# Fitting a minibinder to a helical surface

How does a small protein cover a surface where oily, aromatic and charged side chains lie close together? Each group it covers gives up water and must be offered something in return. That is the problem posed by this site on an HTH hxlR-type domain-containing protein from Paenibacillus, and our binder is an 89-residue helical miniprotein. All structures and binding effects here are computed, not measured, and may be mistaken.

Target sequence: MLTSDTEKLFTAYRIIGTKWIIHILCTLSQGPKKFSEIYGCVPSISEAILSKRLKDLQNDNLVNRTGLTHSIQNMYELTPKGAALAAFIPCLMDWFTENMN

Starting binder: SESQRALYRYLRLAEREYRRKAKAGKLSDSTRRRIRRLLRLGRELIDEGSEKNEFAVYVIIAFIFKMTLDDDSPESLREFLEEEEEEEQ

Predicted structure:
């Protein structure tokens, strides 16, 4: 039976199992970035997939899109929840580096 | 608090699975080192009690399960958690 706490665990499980999510969060931990800047920093991602990942991160309240209806810049930044997660980026990247090769 | 209790419960379940796999010789040295670091960090974050850290702790727990469960699908995690709930009753 799923509880509210179990749901939070499964949300976390889904997010870390989604390709490129950690790279996107690491990129945004440096400060707000345009879509094109994120695209340039995340290897091998397509623009269509990056767009979907950023929308998923917004829906999970990890990323905010700055600029309103007609922002040409498509600026993205971490929410407080996203920033708290990103505080462990060095630990996560160390794991990621070791497990990549 | 109630939130801290839930986080500790899940962290303990992840630690138990880690110990089973480590005892069985199924984890590399680097993976064991990483999981021990994550367990320590998770405990520290729960002890701090900040609401902002709750999701980060669930991510830590999720990483440990991803590294220890034979099948890392969401269904495998669900099955594991259901078995642990039955043992508690």

Each step makes substitutions in the template, the best binder so far.

## Y58K

Problem: Is this binder improved by Y58K?

Solution: It appears not; predicted binding worsens greatly. In binder helix 3, Y58 hydrogen-bonds to target D5 and lies against K8 and L9. With lysine, no reliable complex emerges. Lysine could pair with D5, but it lacks the flat ring and brings positive charge near target K8.

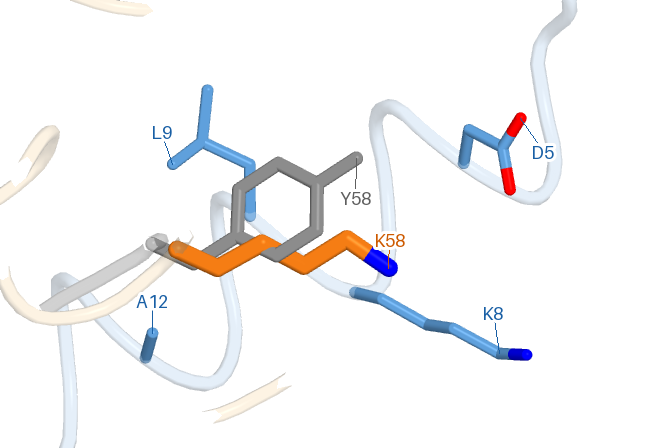
Y58K beside target D5, K8 and L9, with the old side chain gray, the new one orange and target residues blue. These views use one predicted model apiece and draw its polar contacts as dashes; the text follows the consensus of the predictions, so the two can differ.

## Y10F+V59A+F63L

Problem: Does Y10F+V59A+F63L cost us anything in binding?

Solution: No, it gains predicted binding. In binder helix 1, F10 gives up tyrosine's hydrogen bond to target T6 but touches D5, T6 and L9. In helix 3, A59 only grazes the target's A12 and L85, while L63 retains L92 and W95. Smaller side chains may seat this helix better, though no substitution is tested alone. All three enter the template.

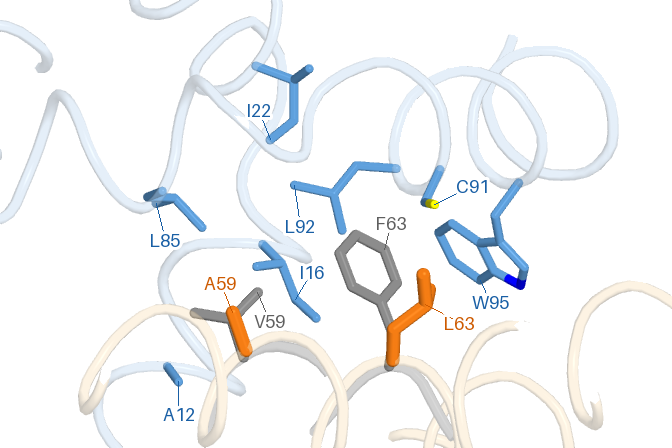
F63L and V59A near target A12, I16, L85, L92 and W95.

## R34E+Y58R

Problem: Is it true that R34E+Y58R would leave binding unaffected?

Solution: No, predicted binding would drop sharply, with no dependable placement of the binder. R34, in binder helix 2, forms a salt bridge with target E98 and touches D94; glutamate would face both acids with like charge. Y58 also loses its ring again, so either change could be responsible.

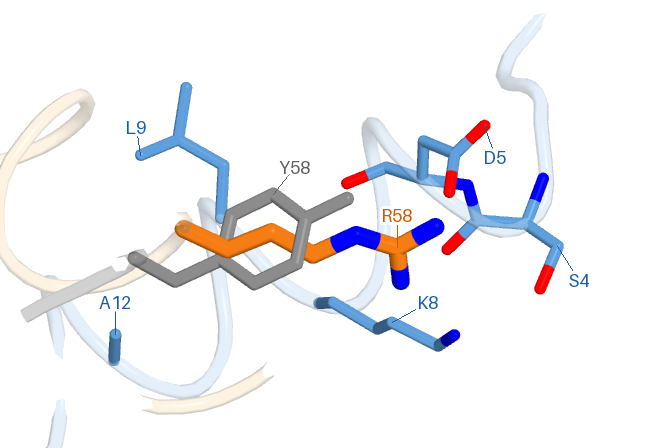
Y58R, laid onto the earlier design's pose, near target D5, K8 and L9.

## L38M+A56R+K66V

Problem: True or false: relative to the template, L38M+A56R+K66V would favor binding.

Solution: False; it is predicted to disfavor binding strongly, and the binder's position becomes uncertain. In the template, L38 meets target C91, A56 meets F88, and K66 reaches Y13, I16 and W95. Arginine may crowd the space by F88, and valine probably lacks lysine's reach.

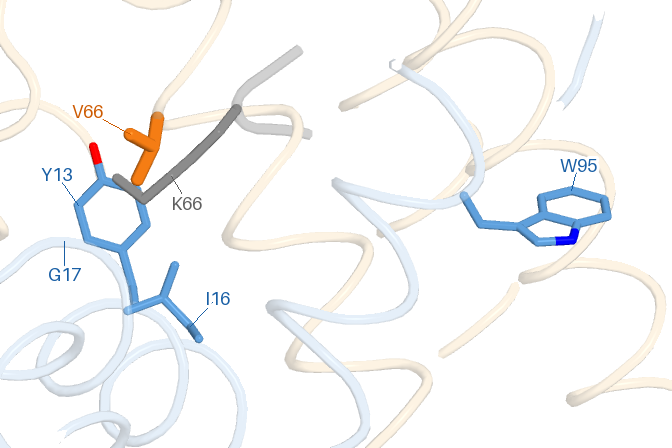
K66V near target Y13, I16 and W95.

## L41F+D71N+S73T

Problem: Does L41F+D71N+S73T make the binder bind better?

Solution: No, predicted binding stays about the same. In binder helix 2, F41 touches target F88 as leucine does. In the loop, N71 remains marginal, while T73 adds a backbone hydrogen bond to target Y13. Binder R34 loses its salt bridge to target E98, so gains and losses may cancel. The template stays.

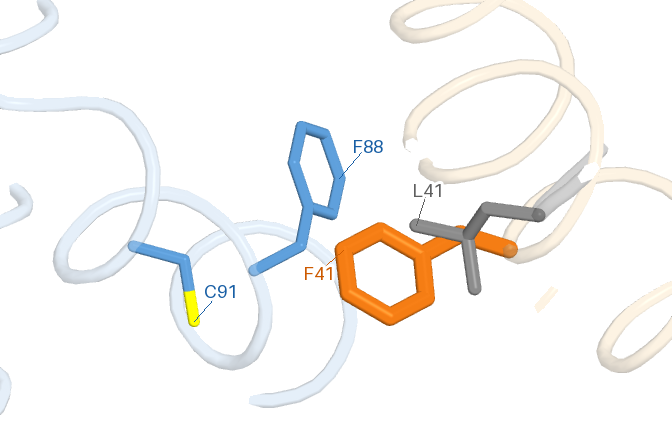
L41F beside target F88 and C91.

## K52F+L63K+D72V

Problem: Is this binder improved by K52F+L63K+D72V?

Solution: It appears not; modelled binding worsens greatly, and no credible arrangement is found. Binder K52 only skims the target, and loop residue D72 makes a backbone hydrogen bond to target Y13. L63K is the likeliest culprit, since it puts a charge against the target's oily L92 and W95.

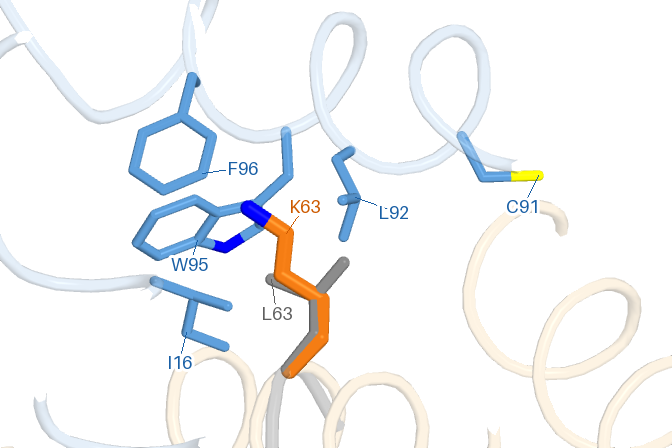
L63K, laid onto the earlier design's pose, near target I16, L92 and W95.

## A56F+F65L+M67W

Problem: Does A56F+F65L+M67W cost us anything in binding?

Solution: Yes, much predicted binding is lost, along with any trustworthy pose. All three sit in binder helix 3. F65 hardly reaches the target, but A56 and M67 already touch its F88 and W95, respectively, and large rings there may not fit.

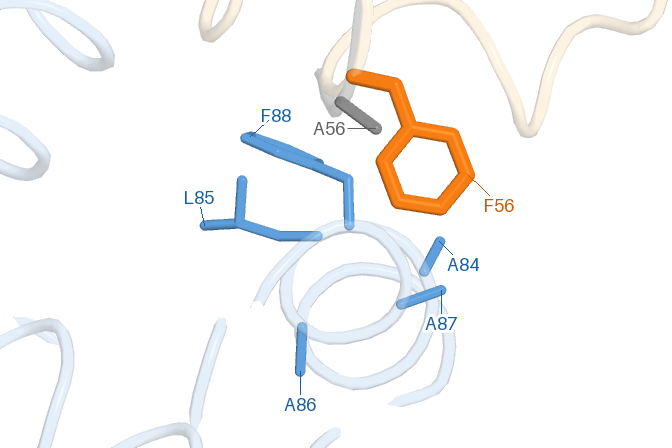
A56F near target A84, L85 and F88.

## L45V+Y58N

Problem: Is it true that L45V+Y58N would leave binding unaffected?

Solution: No, computed binding would drop steeply, leaving the docking unresolved. Valine shortens a binder helix 2 side chain that touches target F88. Asparagine can hydrogen-bond, but probably cannot span target D5, K8 and L9 as tyrosine does. Lysine, arginine and asparagine at 58 all accompany large losses, which suggests the ring matters.

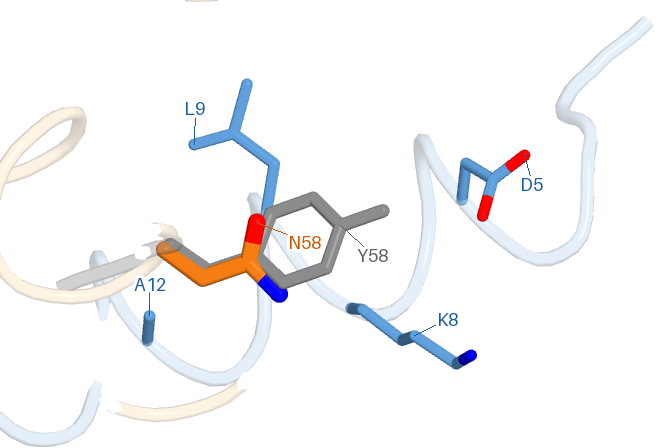
Y58N, laid onto the earlier design's pose, near target D5, K8 and L9.

## E54D+I61T+E85Q

Problem: True or false: E54D+I61T+E85Q would favor binding.

Solution: False; it is expected to disfavor binding. In binder helix 3, the shorter D54 loses the salt bridge to target K8, while T61 still touches L9 with a more polar surface. In helix 4, Q85 loses a faint contact with target M1. The missing salt bridge is a plausible cause.

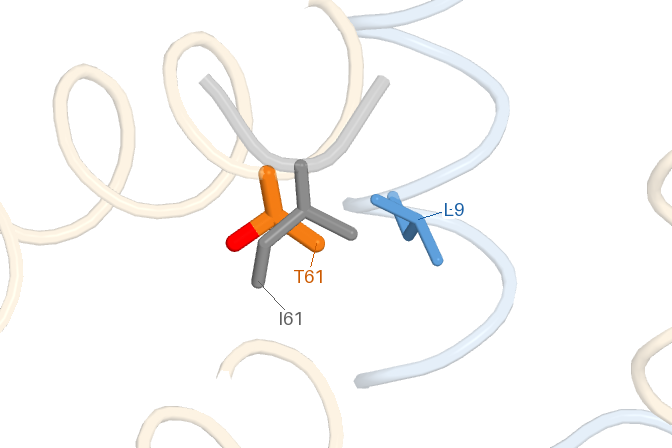
I61T beside target L9.

## A62E

Problem: Does A62E make the binder bind better?

Solution: No, it is predicted to bind far worse. The methyl group of A62, in binder helix 3, nestles against target A12 and Y13. With glutamate, no convincing complex forms, probably because this snug, nonpolar spot suits neither its length nor its charge.

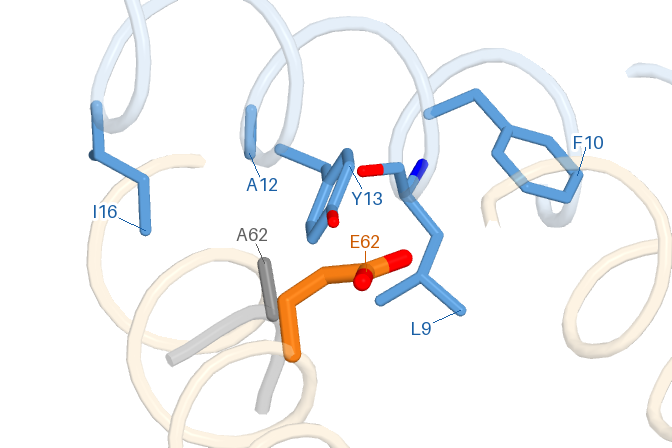
A62E among target L9, A12, Y13 and I16.

## R34L+M67F

Problem: Is this binder improved by R34L+M67F?

Solution: It appears so; predicted binding rises. L34 trades arginine's salt bridge with target E98 for contact with C91, L92 and W95, and F67 adds target L92 to methionine's contact with W95. Binder S30 and T31 also gain hydrogen bonds to target N99 and W95, respectively. Covering this oily patch seems to outweigh the lost charge pair. Both substitutions join the template, with the credit undivided.

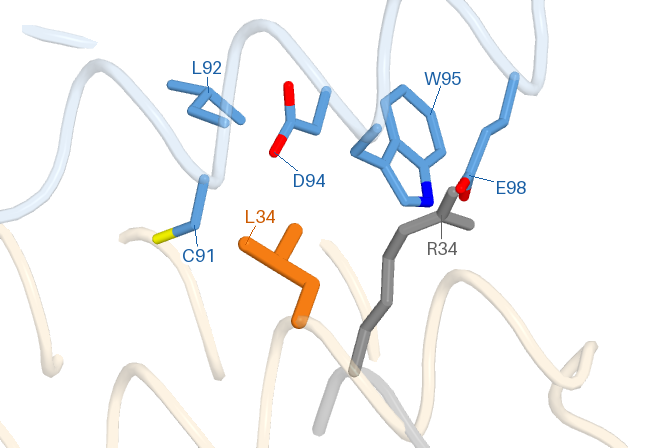
R34L near target C91, L92, W95 and E98.

## T31E

Problem: Does T31E cost us anything in binding?

Solution: Yes, predicted binding falls a long way. In binder helix 2, T31 hydrogen-bonds to target W95; glutamate touches the ring without that bond. Binder F67 also loses target L92. A long, charged side chain seems to unsettle this patch, despite a new salt bridge from binder R78 to target E7.

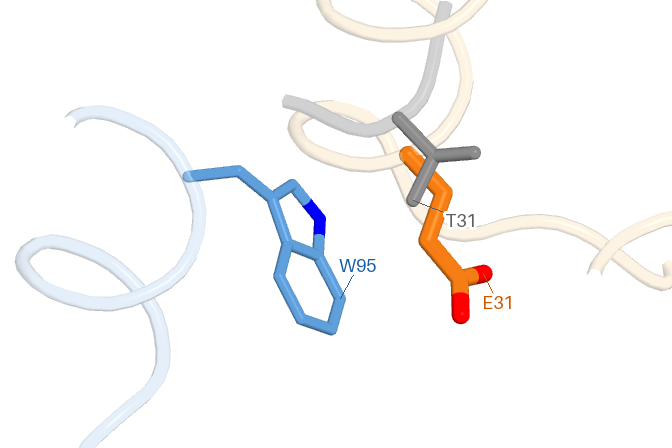
T31E beside target W95.

## L41M+L63G+K66A

Problem: Is it true that L41M+L63G+K66A would leave binding unaffected?

Solution: No, modelled binding would drop heavily. M41 keeps target F88 but loses A87. G63 gives up the target's F88 and L92 and scarcely reaches I16, while A66 retains only a trace of contact with Y13. Stripping these side chains from binder helix 3 probably hollows out the interface.

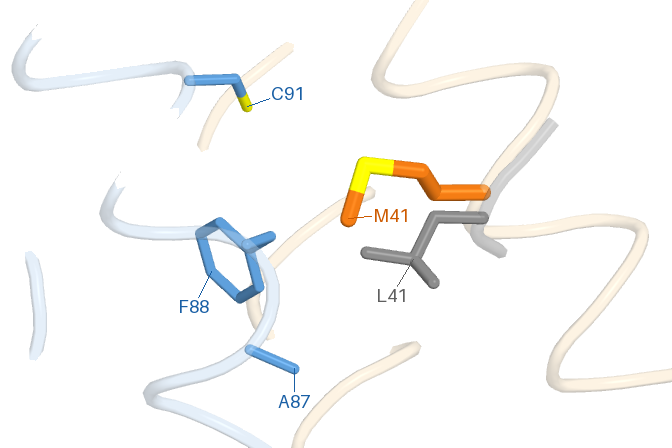
L41M near target A87, F88 and C91.

## L38D+F55Y+L77A

Problem: True or false: L38D+F55Y+L77A would favor binding.

Solution: False; it would greatly disfavor predicted binding. D38 exchanges contact with target F88 for a hydrogen bond to W95, and binder S30 and T31 lose their hydrogen bonds. Y55 loses the target's A12 and I15, touching K8 and T11 instead. In binder helix 4, A77 lets go of target L9 and F10. Each sacrifices nonpolar contact, so all could contribute.

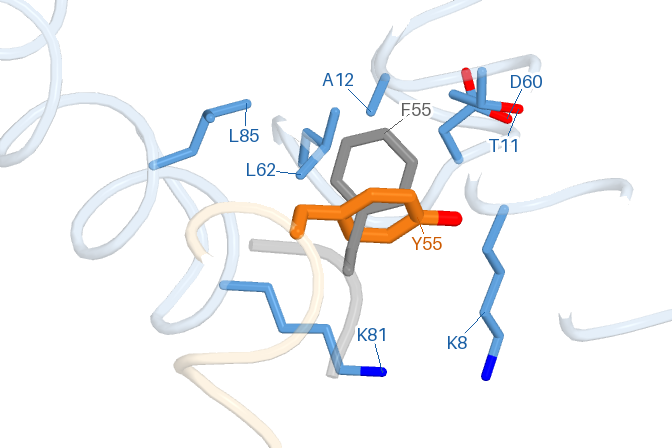
F55Y among target K8, T11, A12, L62, K81 and L85.

## L41I

Problem: Does L41I make the binder bind better?

Solution: Yes, predicted binding goes up. Isoleucine touches the same target residues as leucine, A87 and F88, so its own contacts do not explain the gain. Binder L45 now reaches target A87, and the loop's hydrogen bonds to target Y13 rearrange, hinting at subtly better seating. I41 enters the template.

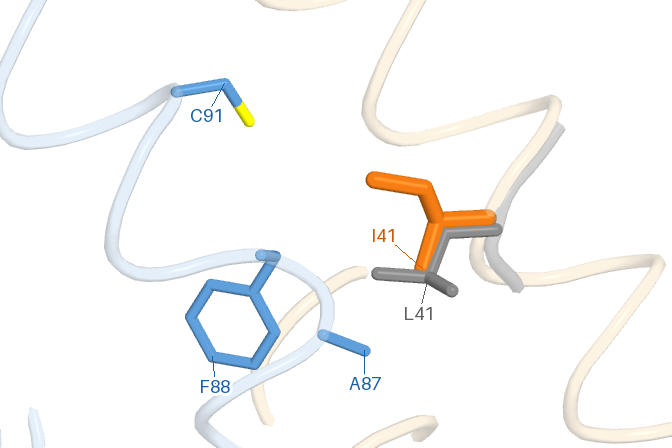
L41I near target A87, F88 and C91.

## A6S+I60R+D71I

Problem: Is this binder improved by A6S+I60R+D71I?

Solution: It appears not; computed binding worsens greatly. S6 adds a hydrogen bond to target D5, and I71 gains contact with Y13. R60, in binder helix 3, still touches target F88, but binder I41 loses both A87 and F88, and L45 loses A87. The long, charged arginine may push helix 2 away.

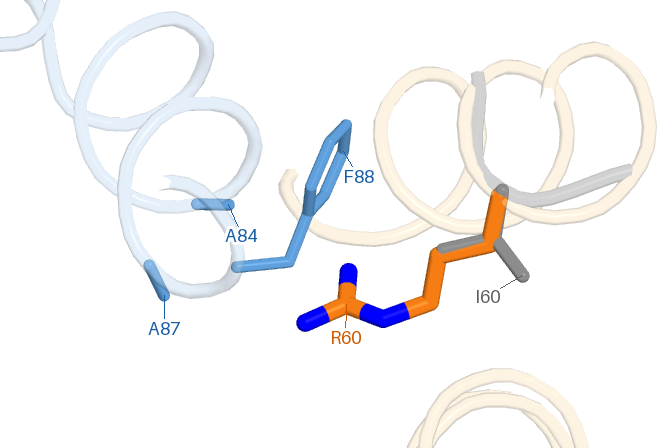
I60R near target A84, A87 and F88.

## A6L+K52Q+A56G

Problem: Does A6L+K52Q+A56G cost us anything in binding?

Solution: Yes, predicted binding is lost. L6 and Q52 keep their predecessors' contacts with target D5 and P80, respectively. G56, however, only brushes the target's A84 and L85, where alanine rests firmly. Glycine may both leave a gap and loosen binder helix 3.

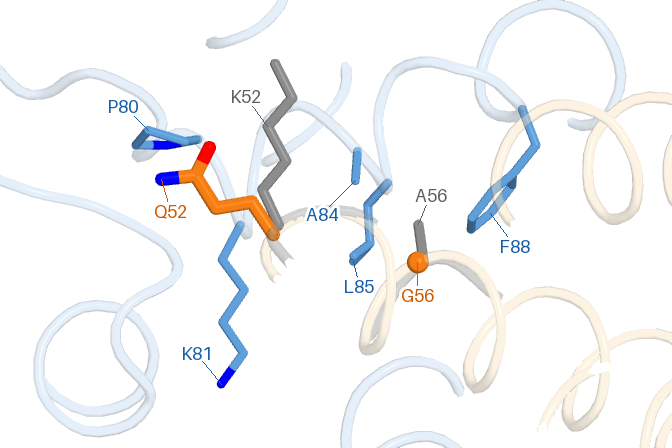
K52Q and A56G near target P80, A84, L85 and F88.

## E54D+A56G+L81Y

Problem: Is it true that E54D+A56G+L81Y would leave binding unaffected?

Solution: No, predicted binding would drop a great deal, and the binder shifts. D54 again loses the salt bridge to target K8, and G56 again makes only faint contact. In binder helix 4, position 81 leaves target F10 and, as tyrosine, meets H23 and F96. Those new contacts probably reflect displacement rather than a better fit.

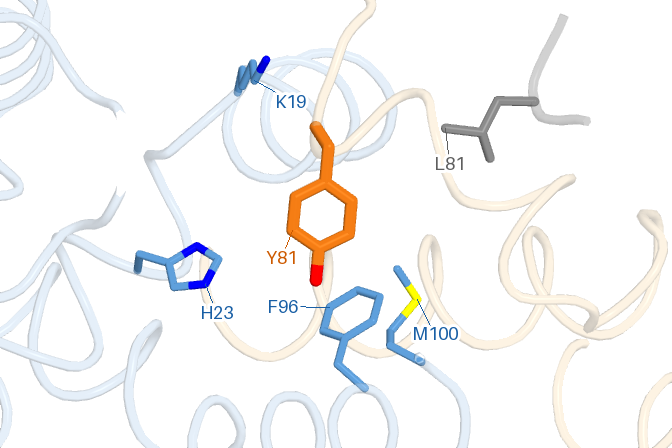
L81Y near target H23 and F96, with the old binder laid onto the new pose.

## What this target wants

The best design carries Y10F+R34L+L41I+V59A+F63L+M67F. It is predicted to bind far better than the starting binder, with a confidently modelled interface.

Final binder: SESQRALYRFLRLAEREYRRKAKAGKLSDSTRRLIRRLLRIGRELIDEGSEKNEFAVYAIIALIFKFTLDDDSPESLREFLEEEEEEEQ

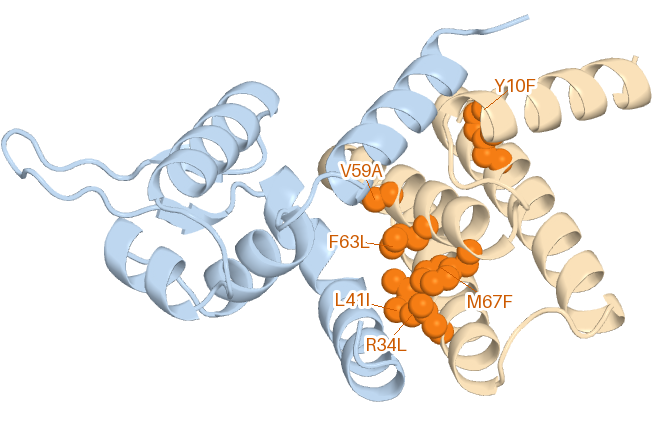
The final complex, with the target pale blue, the binder pale orange and side chains that differ from the start as orange spheres.

The predictions favor a well-fitted nonpolar core. Binder L34, L63 and F67 cover the target's L92 and W95 patch, while L38, I41 and I60 gather around its F88. Binder F55 fills the site lined by target A12, I15, L62 and L85, and F10, L77 and L81 cover the stretch at target L9 and F10. Alanine appears to suit binder positions 56, 59 and 62, and the long K66 reaches target Y13 and I16.

They also favor a few precisely placed polar groups on the binder: Y58 bonding to target D5, T31 to W95, and E54, long enough to reach K8.

The changes to avoid, by these predictions, are new charges at binder positions 31, 38, 60, 62 and 63, replacement of the tyrosine at 58, bulk at 56, and glycine at 56 or 63. The evidence is firmest at 31, 58 and 62, where substitutions are tested alone; the rest is inferred from combinations.